# Reading a nanobody interface, one variant at a time

The target is a DUF3572 domain-containing protein from Rhodobacterales, possibly a single domain of it. The binder is a nanobody, and both chains are numbered sequentially.

Target sequence: MKNKEYAEVKALEALNWLSKNPDRLADFLHLNGASISDIFERSKDPEFLVFIIEYCLSSDEIAIECSYALSIKPEELMEILSLLPGGDSYNWT

Starting nanobody: QVQLVESGGGLVQPGGSLRLSCAASGSDSNLILMGWYRQAPGEQRESVASMFSGDLTDYADSVKGRFTISRDNAKNTVALQMNSLKPEDTAVYYCHALFVRRGSLEDYWGQGTQVTVSS

Predicted starting complex, target first:
Amino acid sequence: MKNKEYAEVKALEALNWLSKNPDRLADFLHLNGASISDIFERSKDPEFLVFIIEYCLSSDEIAIECSYALSIKPEELMEILSLLPGGDSYNWT
Amino acid sequence: QVQLVESGGGLVQPGGSLRLSCAASGSDSNLILMGWYRQAPGEQRESVASMFSGDLTDYADSVKGRFTISRDNAKNTVALQMNSLKPEDTAVYYCHALFVRRGSLEDYWGQGTQVTVSS
């Protein structure tokens, strides 16, 4: 059964993947207007993991690369996003 | 448990150079970034330079062009080459590392090394 803890573990695996891929990491930081110090300070914020998964879903190519690194299917990224705190932002009231 | 060991601080004249070094004990398979922070008396600790596991770097605006962070992957060591030092660079410099460990982010800090730039 997939739950919040599973989704958080997978999002942290995605962060680890980003940290080792400088082109993707630079792209992520640029798109979010974030610095490296922001990574550290925001890492305790539950919304930070959402931004990582949203980045992975921003194109089919990135979703395929990320899901391969996580040993999951690309369609599972949407499920992970929905399980993260704040990951269903379109459904917040 | 990860331990960070710093070295290389000291007293230097304005315009001089110092090289700080920080060695991390442990596996780097889950290392996200290593970097340097500094804290002057009465000030908040601030980021100076950081390097991700994949070698992307970032610098504070106040040190760009003067400081260079580098990593020796064989020794899990980051170094900070500090050139054209100014009195305002006087601070305790801390090594910092961020790891992913089973479902959480864990950060580690060194003991700090004093850098004093004085004429």
């Amino acid at each position: 059964m997939k739950n919040k803890e599973y989704a958080e573990v997978k999002a942290l695996e995605a962060l680890n993947w980003l940290s080792k891929n400088p082109d993707r990491l630079a792209d992520f930081l640029h798109l979010n207007g974030a610095s490296i110090s922001d990574i550290f300070e925001r890492s305790k914020d539950p919304e930070f993991l959402v931004f990582i998964i949203e980045y992975c879903l921003s194109s089919d190519e990135i979703a395929i690369e990320c899901s391969y690194a996580l040993s999951i299917k690309p369609e599972e990224l949407m499920e992970i996003l929905s399980l993260l705190p704040g990951g269903d932002s379109y459904n917040w009231t | 448990q990860v331990q960070l060991v710093e070295s290389g601080g000291g007293l230097v004249q304005p315009g001089g150079s110092l090289r700080l070094s920080c060695a991390a004990s442990g596996s780097d398979s889950n290392l996200i970034l290593m970097g340097w922070y500094r804290q002057a008396p009465g000030e908040q600790r601030e980021s100076v330079a950081s390097m991700f596991s994949g070698d992307l770097t970032d610098y504070a605006d106040s040190v760009k062009g003067r400081f260079t962070i580098s990593r020796d992957n064989a020794k899990n060591t980051v170094a900070l080459q500090m050139n054209s030092l100014k009195p305002e660079d006087t601070a305790v410099y801390y090594c910092h590392a961020l790891f992913v460990r089973r479902g959480s982010l864990e950060d580690y800090w060194g003991q700090g090394t004093q850098v004093t730039v004085s004429s």

The starting design sits on a mostly helical surface of the target. From CDR1, I32 packs against the target's L15, N16 and S19, while the backbones of S29 and L31 hydrogen-bond to K20. From CDR2, F52 reaches S19, L25, I36 and I39, L56 covers L25 and A26, D58 lies against I36, and G54 makes a backbone-to-backbone hydrogen bond with S19. From CDR3, H96, L98 and D107 gather around the target's F40, joined by framework W109, and L105 packs on L12, L15 and S43.

Every structure and outcome below was computed, not measured at the bench, so real binding remains unknown. Each variant is compared with the current lead, which at first is the starting design.

## 1. S53T + L98E

Does S53T + L98E, one mutation in CDR2 and one in CDR3, make the binder bind the target better? No, it is predicted to bind worse, and the lead stays. T53 gains a hydrogen bond to the target's N16, and E98 gives up L98's packing on F40 for a salt bridge with K44. The whole pose also shifts, so neither mutation can be blamed alone. One plausible reason is that the new charge pair doesn't repay the lost nonpolar contact.

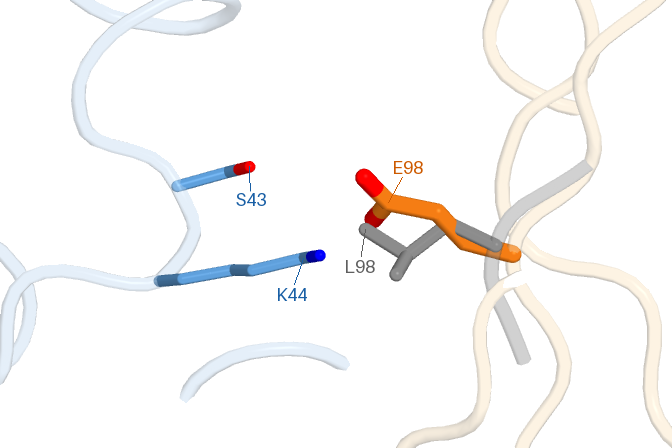
Close-up of L98E, with the old binder laid onto the new pose: old side chain gray, new one orange, target residues S43 and K44 blue. In every panel, a dashed line is a polar contact in that particular model; the text follows the consensus of the predictions, so the two can differ.

## 2. D28Y + L31K + I32L

In what direction, if any, would these three CDR1 mutations move binding? Downward, and by a large margin in the prediction; the lead is unchanged. In the lead, D28 makes only slight contact with the target's K20, L31 offers K20 a backbone hydrogen bond, and I32 packs on L15, N16 and S19. The variant has no reliably modelled pose, so its new contacts can't be read. L31K does bring a positive charge near the positively charged K20, which may contribute.

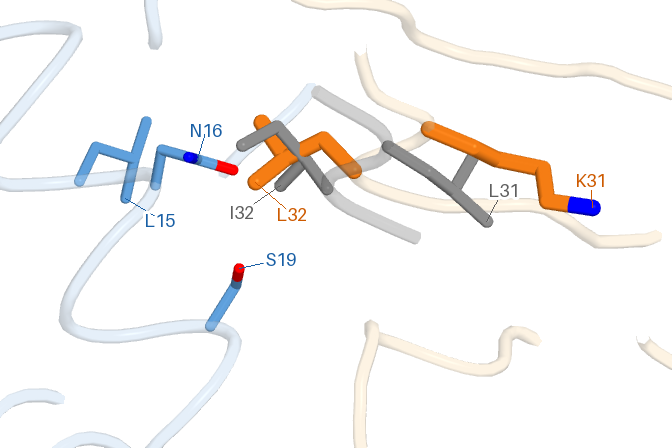
Close-up of I32L and L31K, with target residues L15, N16 and S19.

## 3. S50L + G54E + S104H

Is the S50L + G54E + S104H version a better binder than the current lead? No, it's predicted to be a poorer one, and the lead holds. L50 does gain packing on the target's I36 and S37, where S50 made only light contact with I36, and framework Y37 now reaches F40. H104, like S104 before it, only grazes L12. But E54 loses G54's backbone bond with S19 and finds no steady partner. That lost bond may outweigh the added packing, though the three mutations aren't separated.

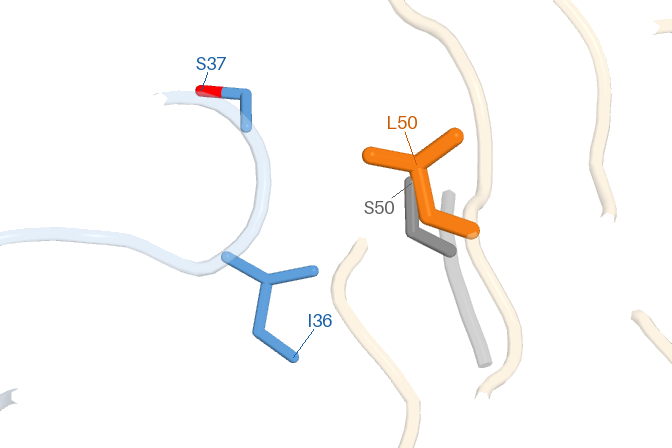
Close-up of S50L, with target residues I36 and S37.

## 4. I32L + S53G + G54S

Predict the consequence of I32L + S53G + G54S for target engagement. Probably weaker engagement, so the lead stays. L32 keeps its contact with the target's L15 but loses those with N16 and S19. S54 gives up the backbone bond to S19, and G53 touches S19 only lightly. Elsewhere D55 picks up P22 and V100 picks up L12, while W109 leaves F40. The shared loss of contact around S19 is a likely reason, but no single mutation can be held responsible.

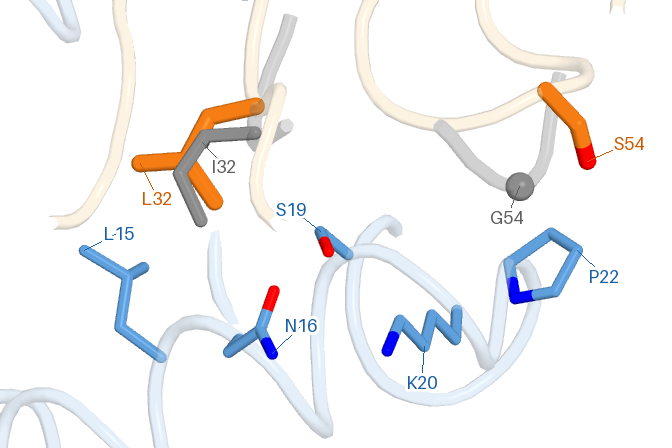
Close-up of I32L and G54S, with target residues L15, N16, S19, K20 and P22.

## 5. S53T + D58E + D107E

Is the S53T + D58E + D107E variant going to bind the target worse? No, better, according to the prediction, and it becomes the current lead. T53 now packs on the target's K20. E58 keeps D58's contact with I36, adds S35, and its side chain hydrogen-bonds to the backbone of I36 and S37. E107 stays on F40, as D107 did. L98 also gains I39 and L105 gains F40, although H96 and W109 let go of F40. Glutamate's longer side chain may help at position 58, but the gain belongs to the set.

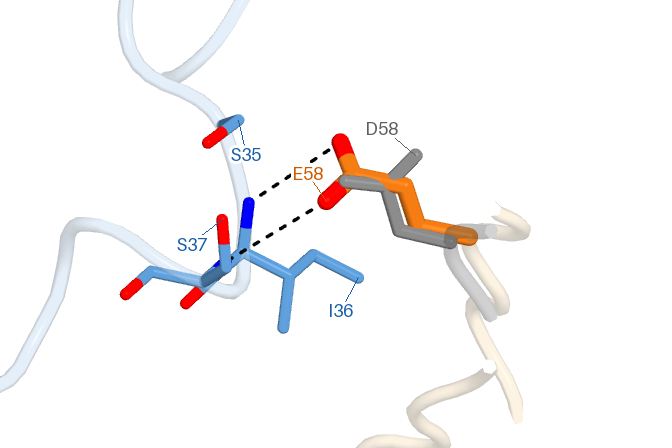
Close-up of D58E, with target residues S35, I36 and S37.

## 6. D28T + L98E + V100I

Does D28T + L98E + V100I make the binder bind the target better? No, it is predicted to bind far worse, and the lead stays. Position 28 has no steady target contact before or after. E98 again trades nonpolar packing, here on the target's I39 and F40, for a salt bridge with K44. I100 moves from N16 to V9 and E13 as the pose changes. As in the first variant, putting a charge where leucine packed may be costly, but the other mutations and the new pose blur the cause.

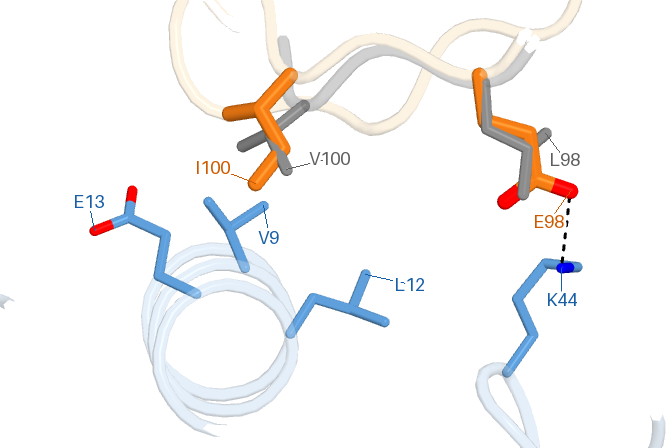
Close-up of V100I and L98E, with the old binder laid onto the new pose and target residues V9, L12, E13 and K44.

## 7. F52A + S104A

In what direction, if any, would F52A + S104A move binding to the target? Upward, by prediction, and this variant becomes the current lead. That is surprising at first sight: F52 packs on the target's S19, L25, I36 and I39, while A52 only skims the first three. A104 touches L12 as lightly as S104 did. Meanwhile L33 gains packing on I39, and T53 gains a backbone-to-backbone hydrogen bond with S19. These gains may offset the lost aromatic contact, but the contacts don't fully explain the improvement.

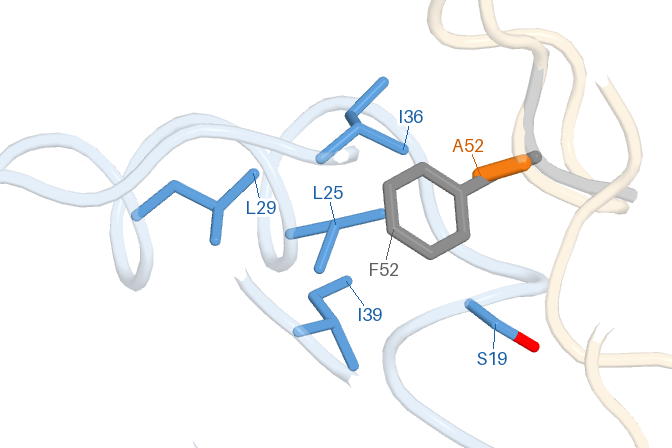
Close-up of F52A, with target residues S19, L25, L29, I36 and I39.

## 8. G54I + E58H + L98W

Is the G54I + E58H + L98W version a better binder than the current lead? No, it's a much poorer binder in the prediction, and the lead stays. The mutations replace G54, with its backbone bond to the target's S19; E58, with its hydrogen bonds to the backbone of I36 and S37; and L98, which packs on I39 and F40. No trustworthy pose emerges, so the new contacts are unknown. All three changes add or alter bulk at occupied points of the interface, which may be too much at once.

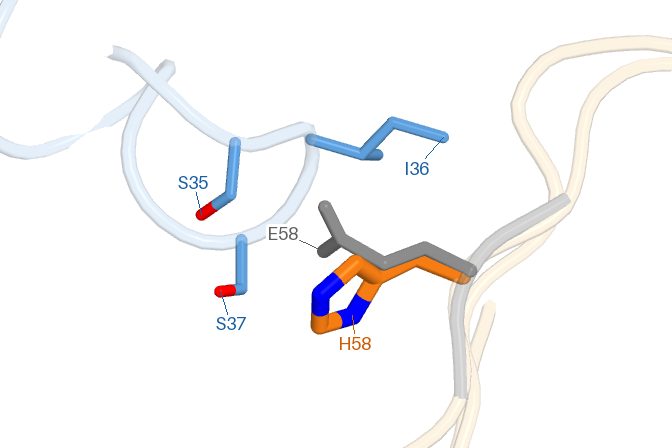
Close-up of E58H, with the variant laid onto the earlier design's pose and target residues S35, I36 and S37.

## 9. T53G + G54D + L98R

Predict the consequence of T53G + G54D + L98R for target engagement. Probably much weaker engagement, leaving the lead in place. T53 and G54 both make backbone bonds with the target's S19, T53 also packs on K20, and L98 sits on I39 and F40. The variant's pose can't be modelled with confidence. A likely contributor is R98, which puts a positive charge among nonpolar residues and near the positively charged K44, but the CDR2 changes could matter too.

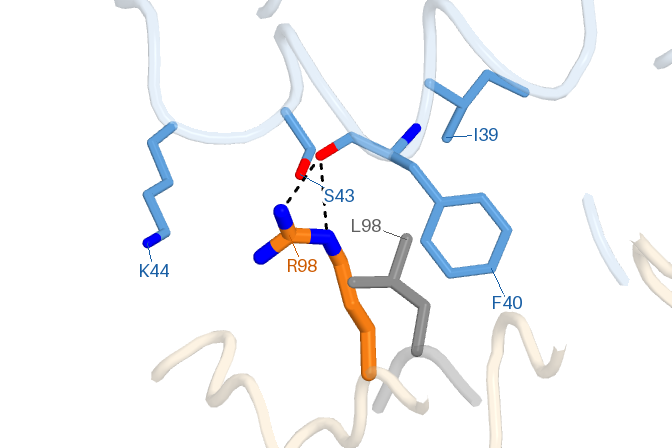
Close-up of L98R, with target residues I39, F40, S43 and K44.

## 10. T53S + L98R + G103T

Is the T53S + L98R + G103T variant going to bind the target worse? Yes, far worse, the prediction says, so the lead stands. T53S is a mild change that keeps the hydroxyl but drops the methyl group that could help cover the target's K20. G103 only brushes V9 and L12. L98R is the most drastic swap, replacing a nonpolar side chain on I39 and F40 with a charged one. That makes it a reasonable suspect, but with no dependable pose, it stays a suspect.

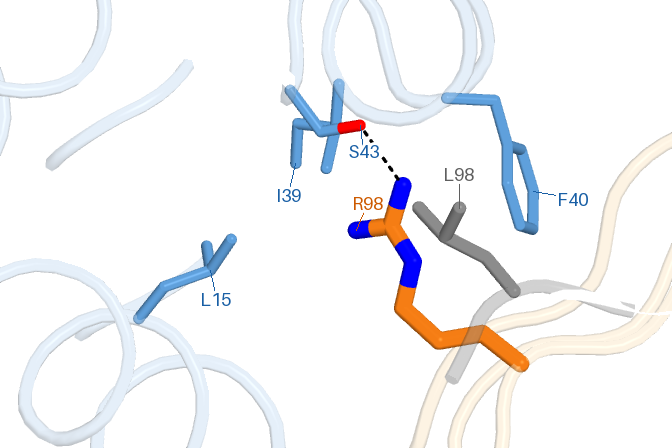
Close-up of L98R, with target residues L15, I39, F40 and S43.

## 11. L98F + G103Y

Does L98F + G103Y, both in CDR3, make the binder bind the target better? No, it is predicted to bind much worse, and the lead is kept. Yet the contacts look healthy: F98 keeps the target's I39 and F40 and adds S43, and Y103 packs on V9, where G103 made only light contact with V9 and L12. The listed contacts therefore don't explain the drop. Both new side chains are larger, and that extra bulk may carry a cost the contacts don't show.

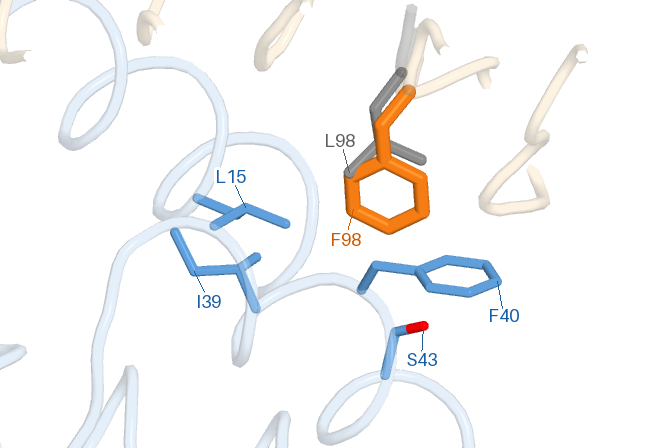
Close-up of L98F, with target residues L15, I39, F40 and S43.

## 12. S29R + L98Q

In what direction, if any, would S29R + L98Q move binding to the target? No direction: it is predicted to stay about level, so the lead isn't replaced. R29 keeps the backbone hydrogen bonds to the target's N16 and K20 that S29 made. Q98 holds F40 but loses I39. Around them, L105 swaps L12 for I39, and L33 lets go of I39. Glutamine is polar but uncharged, which may be why this change at position 98 is tolerated.

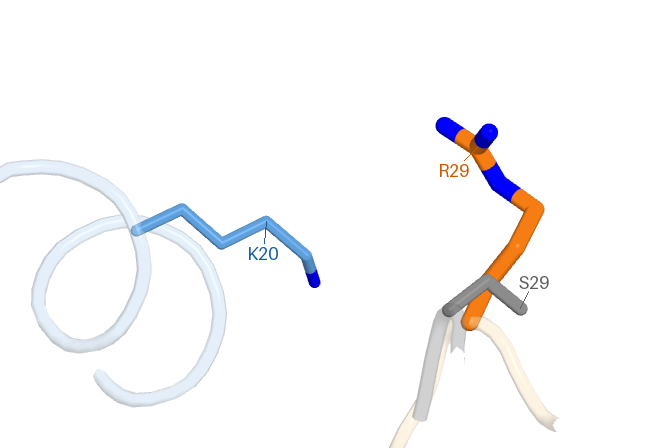
Close-up of S29R, with target residue K20.

## 13. S29Q + E58Y + L105T

Is the S29Q + E58Y + L105T version a better binder than the current lead? No, it's predicted to be a poorer one, and the lead stays. Q29 loses the backbone bonds to the target's N16 and K20. Y58 still packs on S35 and I36 but no longer bonds to the backbone of I36 and S37. T105 keeps only S43, where L105 also covered L12, L15 and F40. L33, Y37 and H96 all gain F40, evidently without making up the difference. Lost polar and nonpolar contacts both offer a likely reason, and their shares can't be separated.

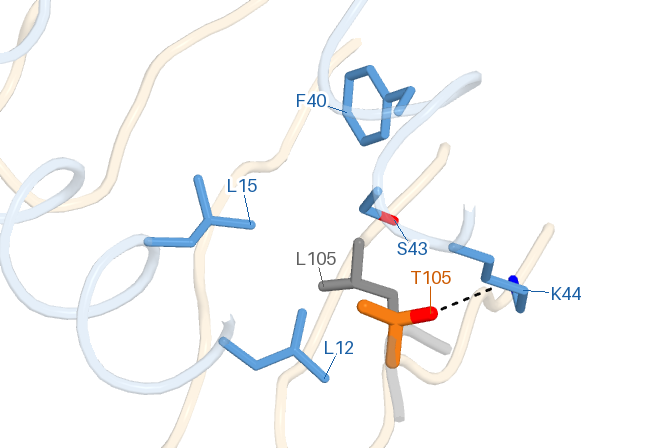
Close-up of L105T, with target residues L12, L15, F40, S43 and K44.

## 14. L31V + L98R + G103T

Predict the consequence of L31V + L98R + G103T for target engagement. Probably far weaker engagement, and the lead remains. L31 now makes only light contact with the target's N16 and S19, and G103 is similarly light on V9 and L12. L98 is the firmly packed one, on I39 and F40. The variant has no credible pose to inspect. Charge in a nonpolar patch again fits the result, though this combination doesn't isolate it.

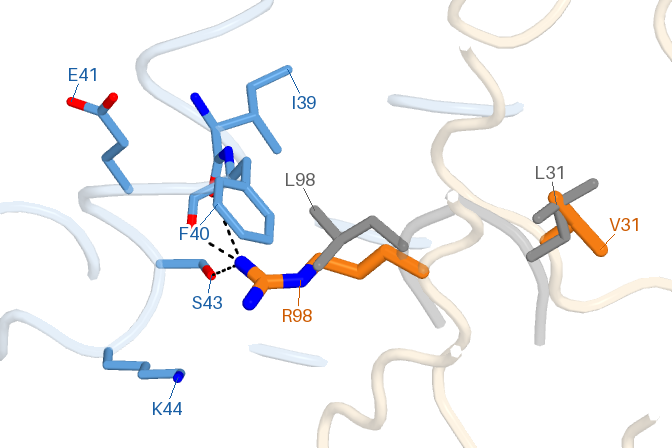
Close-up of L98R and L31V, with target residues I39, F40, E41, S43 and K44.

## 15. G54M + L56F

Is the G54M + L56F variant, changed twice in CDR2, going to bind the target worse? Yes, much worse by prediction, and the lead holds. M54 has no steady contact, and the backbone bonds that G54 and T53 made with the target's S19 both vanish, along with T53's packing on K20. F56 stays well packed on L25, A26 and I36, trading P22 for L29, and L31 gains a backbone bond to K20. The lost bonds at S19 are the likeliest reason, though L56F may add to the harm.

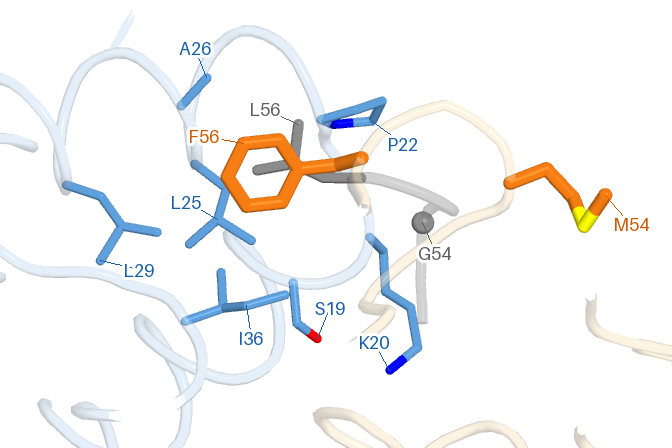
Close-up of L56F and G54M, with target residues S19, K20, P22, L25, A26, L29 and I36.

## 16. L31Q + S50T + E107W

Does L31Q + S50T + E107W make the binder bind the target better? Yes, predicted binding goes up, and this variant becomes the current lead. Q31 touches the target's N16 and S19 as lightly as L31 did. T50 keeps I36 and adds S37 and F40. W107 exchanges E107's packing on F40 for hydrogen bonds to F40's backbone and to S43, plus packing on S43 and K44. L33, Y37 and H96 also reach F40, while T53 loses its bond to S19 and L105 loses L15 and F40. Tryptophan can both pack and hydrogen-bond, which may help, but the credit is shared.

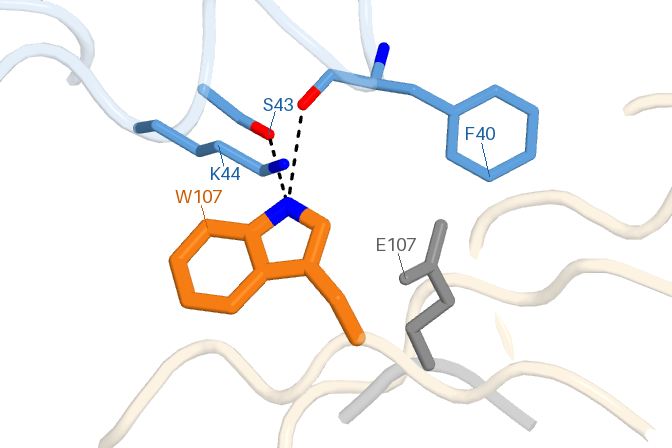
Close-up of E107W, with target residues F40, S43 and K44.

## 17. Q31H + L56I

In what direction, if any, would Q31H + L56I move binding to the target? Downward, and steeply, in the prediction; the lead stays. Q31 has only light contact with the target's N16 and S19, whereas L56 is buried against P22, L25, A26 and I36. Isoleucine is as nonpolar as leucine but shaped differently, so fit may matter here. Without a dependable pose, the contacts can't confirm that.

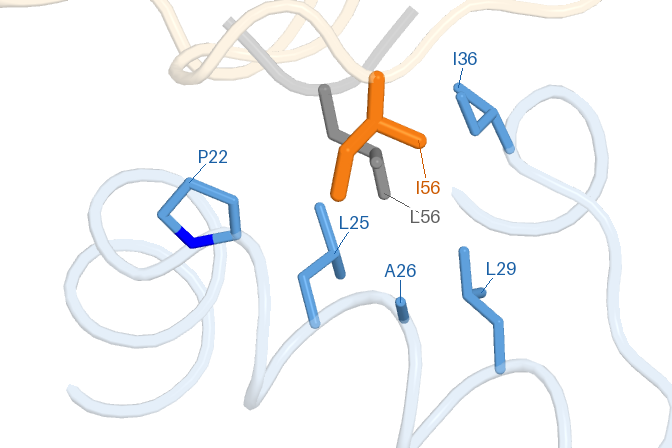
Close-up of L56I, with target residues P22, L25, A26, L29 and I36.

## 18. N30E + L33F + E58Y

Is the N30E + L33F + E58Y version a better binder than the current lead? No, it's predicted to be a far poorer one, and the lead is retained. The binder settles in a different pose: E30 packs on the target's F40, F33 moves from I36, I39 and F40 to L12 and N16, and Y58 lands on Y6, V9 and K10. E58's hydrogen bonds to S37 and to the backbone of I36 and S37 are gone. Tyrosine lacks glutamate's charge and may not replace those bonds, but the changed pose prevents a clean assignment.

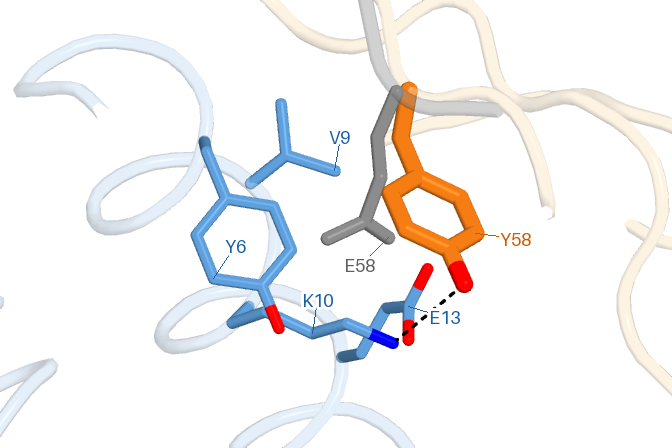
Close-up of E58Y, with the old binder laid onto the new pose and target residues Y6, V9, K10 and E13.

## The design that leads at the end

The overall best is the L31Q + S50T + E107W variant, which also carries S53T, D58E, F52A and S104A from earlier leads. It is predicted to bind far better than the starting design, with a confidently modelled interface.

Final nanobody: QVQLVESGGGLVQPGGSLRLSCAASGSDSNQILMGWYRQAPGEQRESVATMATGDLTEYADSVKGRFTISRDNAKNTVALQMNSLKPEDTAVYYCHALFVRRGALEWYWGQGTQVTVSS

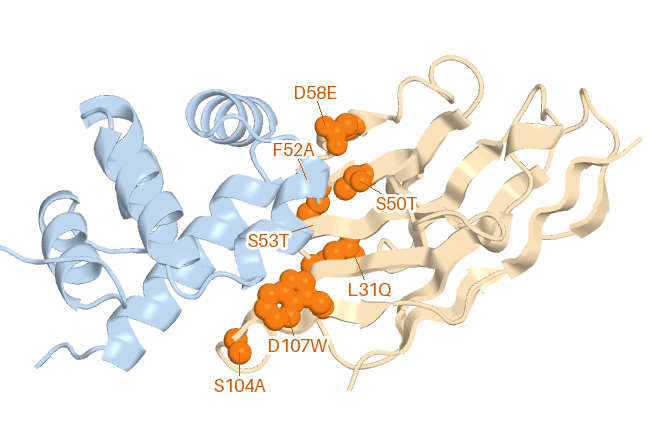
The whole final complex, with the target pale blue, the binder pale orange, and the side chains that differ from the start shown as orange spheres.

## What this target wants from a binder

The predictions favor a nonpolar core with hydrogen bonds around it. In CDR1, keep I32 against the target's L15, N16 and S19, and L33 against I36, I39 and F40; the variants that changed them fell, always in company. Position 31 touches the target lightly, and glutamine is accepted there in the best design.

In CDR2, keep glycine at 54. Every replacement tried, whether charged, polar or nonpolar, came in a variant that lost ground, and wherever the pose could be read, the backbone bond to S19 was gone. Leucine suits position 56, in the pocket formed by P22, L25, A26 and I36; phenylalanine and isoleucine both appeared in much weaker variants. Glutamate suits position 58, where it can bond to the backbone of I36 and S37, while histidine and tyrosine came with losses. Threonine at 50 and 53 and alanine at 52 belong to the best design, though none was tested alone.

In CDR3, the region around F40, S43 and K44 favors tryptophan at 107, which packs and hydrogen-bonds, and a nonpolar leucine at 105. At 98, leucine remains the safe choice: glutamine was tolerated alongside S29R, but variants with charged or aromatic side chains there all fell. Avoid placing charge on the nonpolar patch around I39 and F40, even when a salt bridge to K44 looks tempting. Since most mutations were tried in groups, treat these as well-supported leads, best checked one change at a time.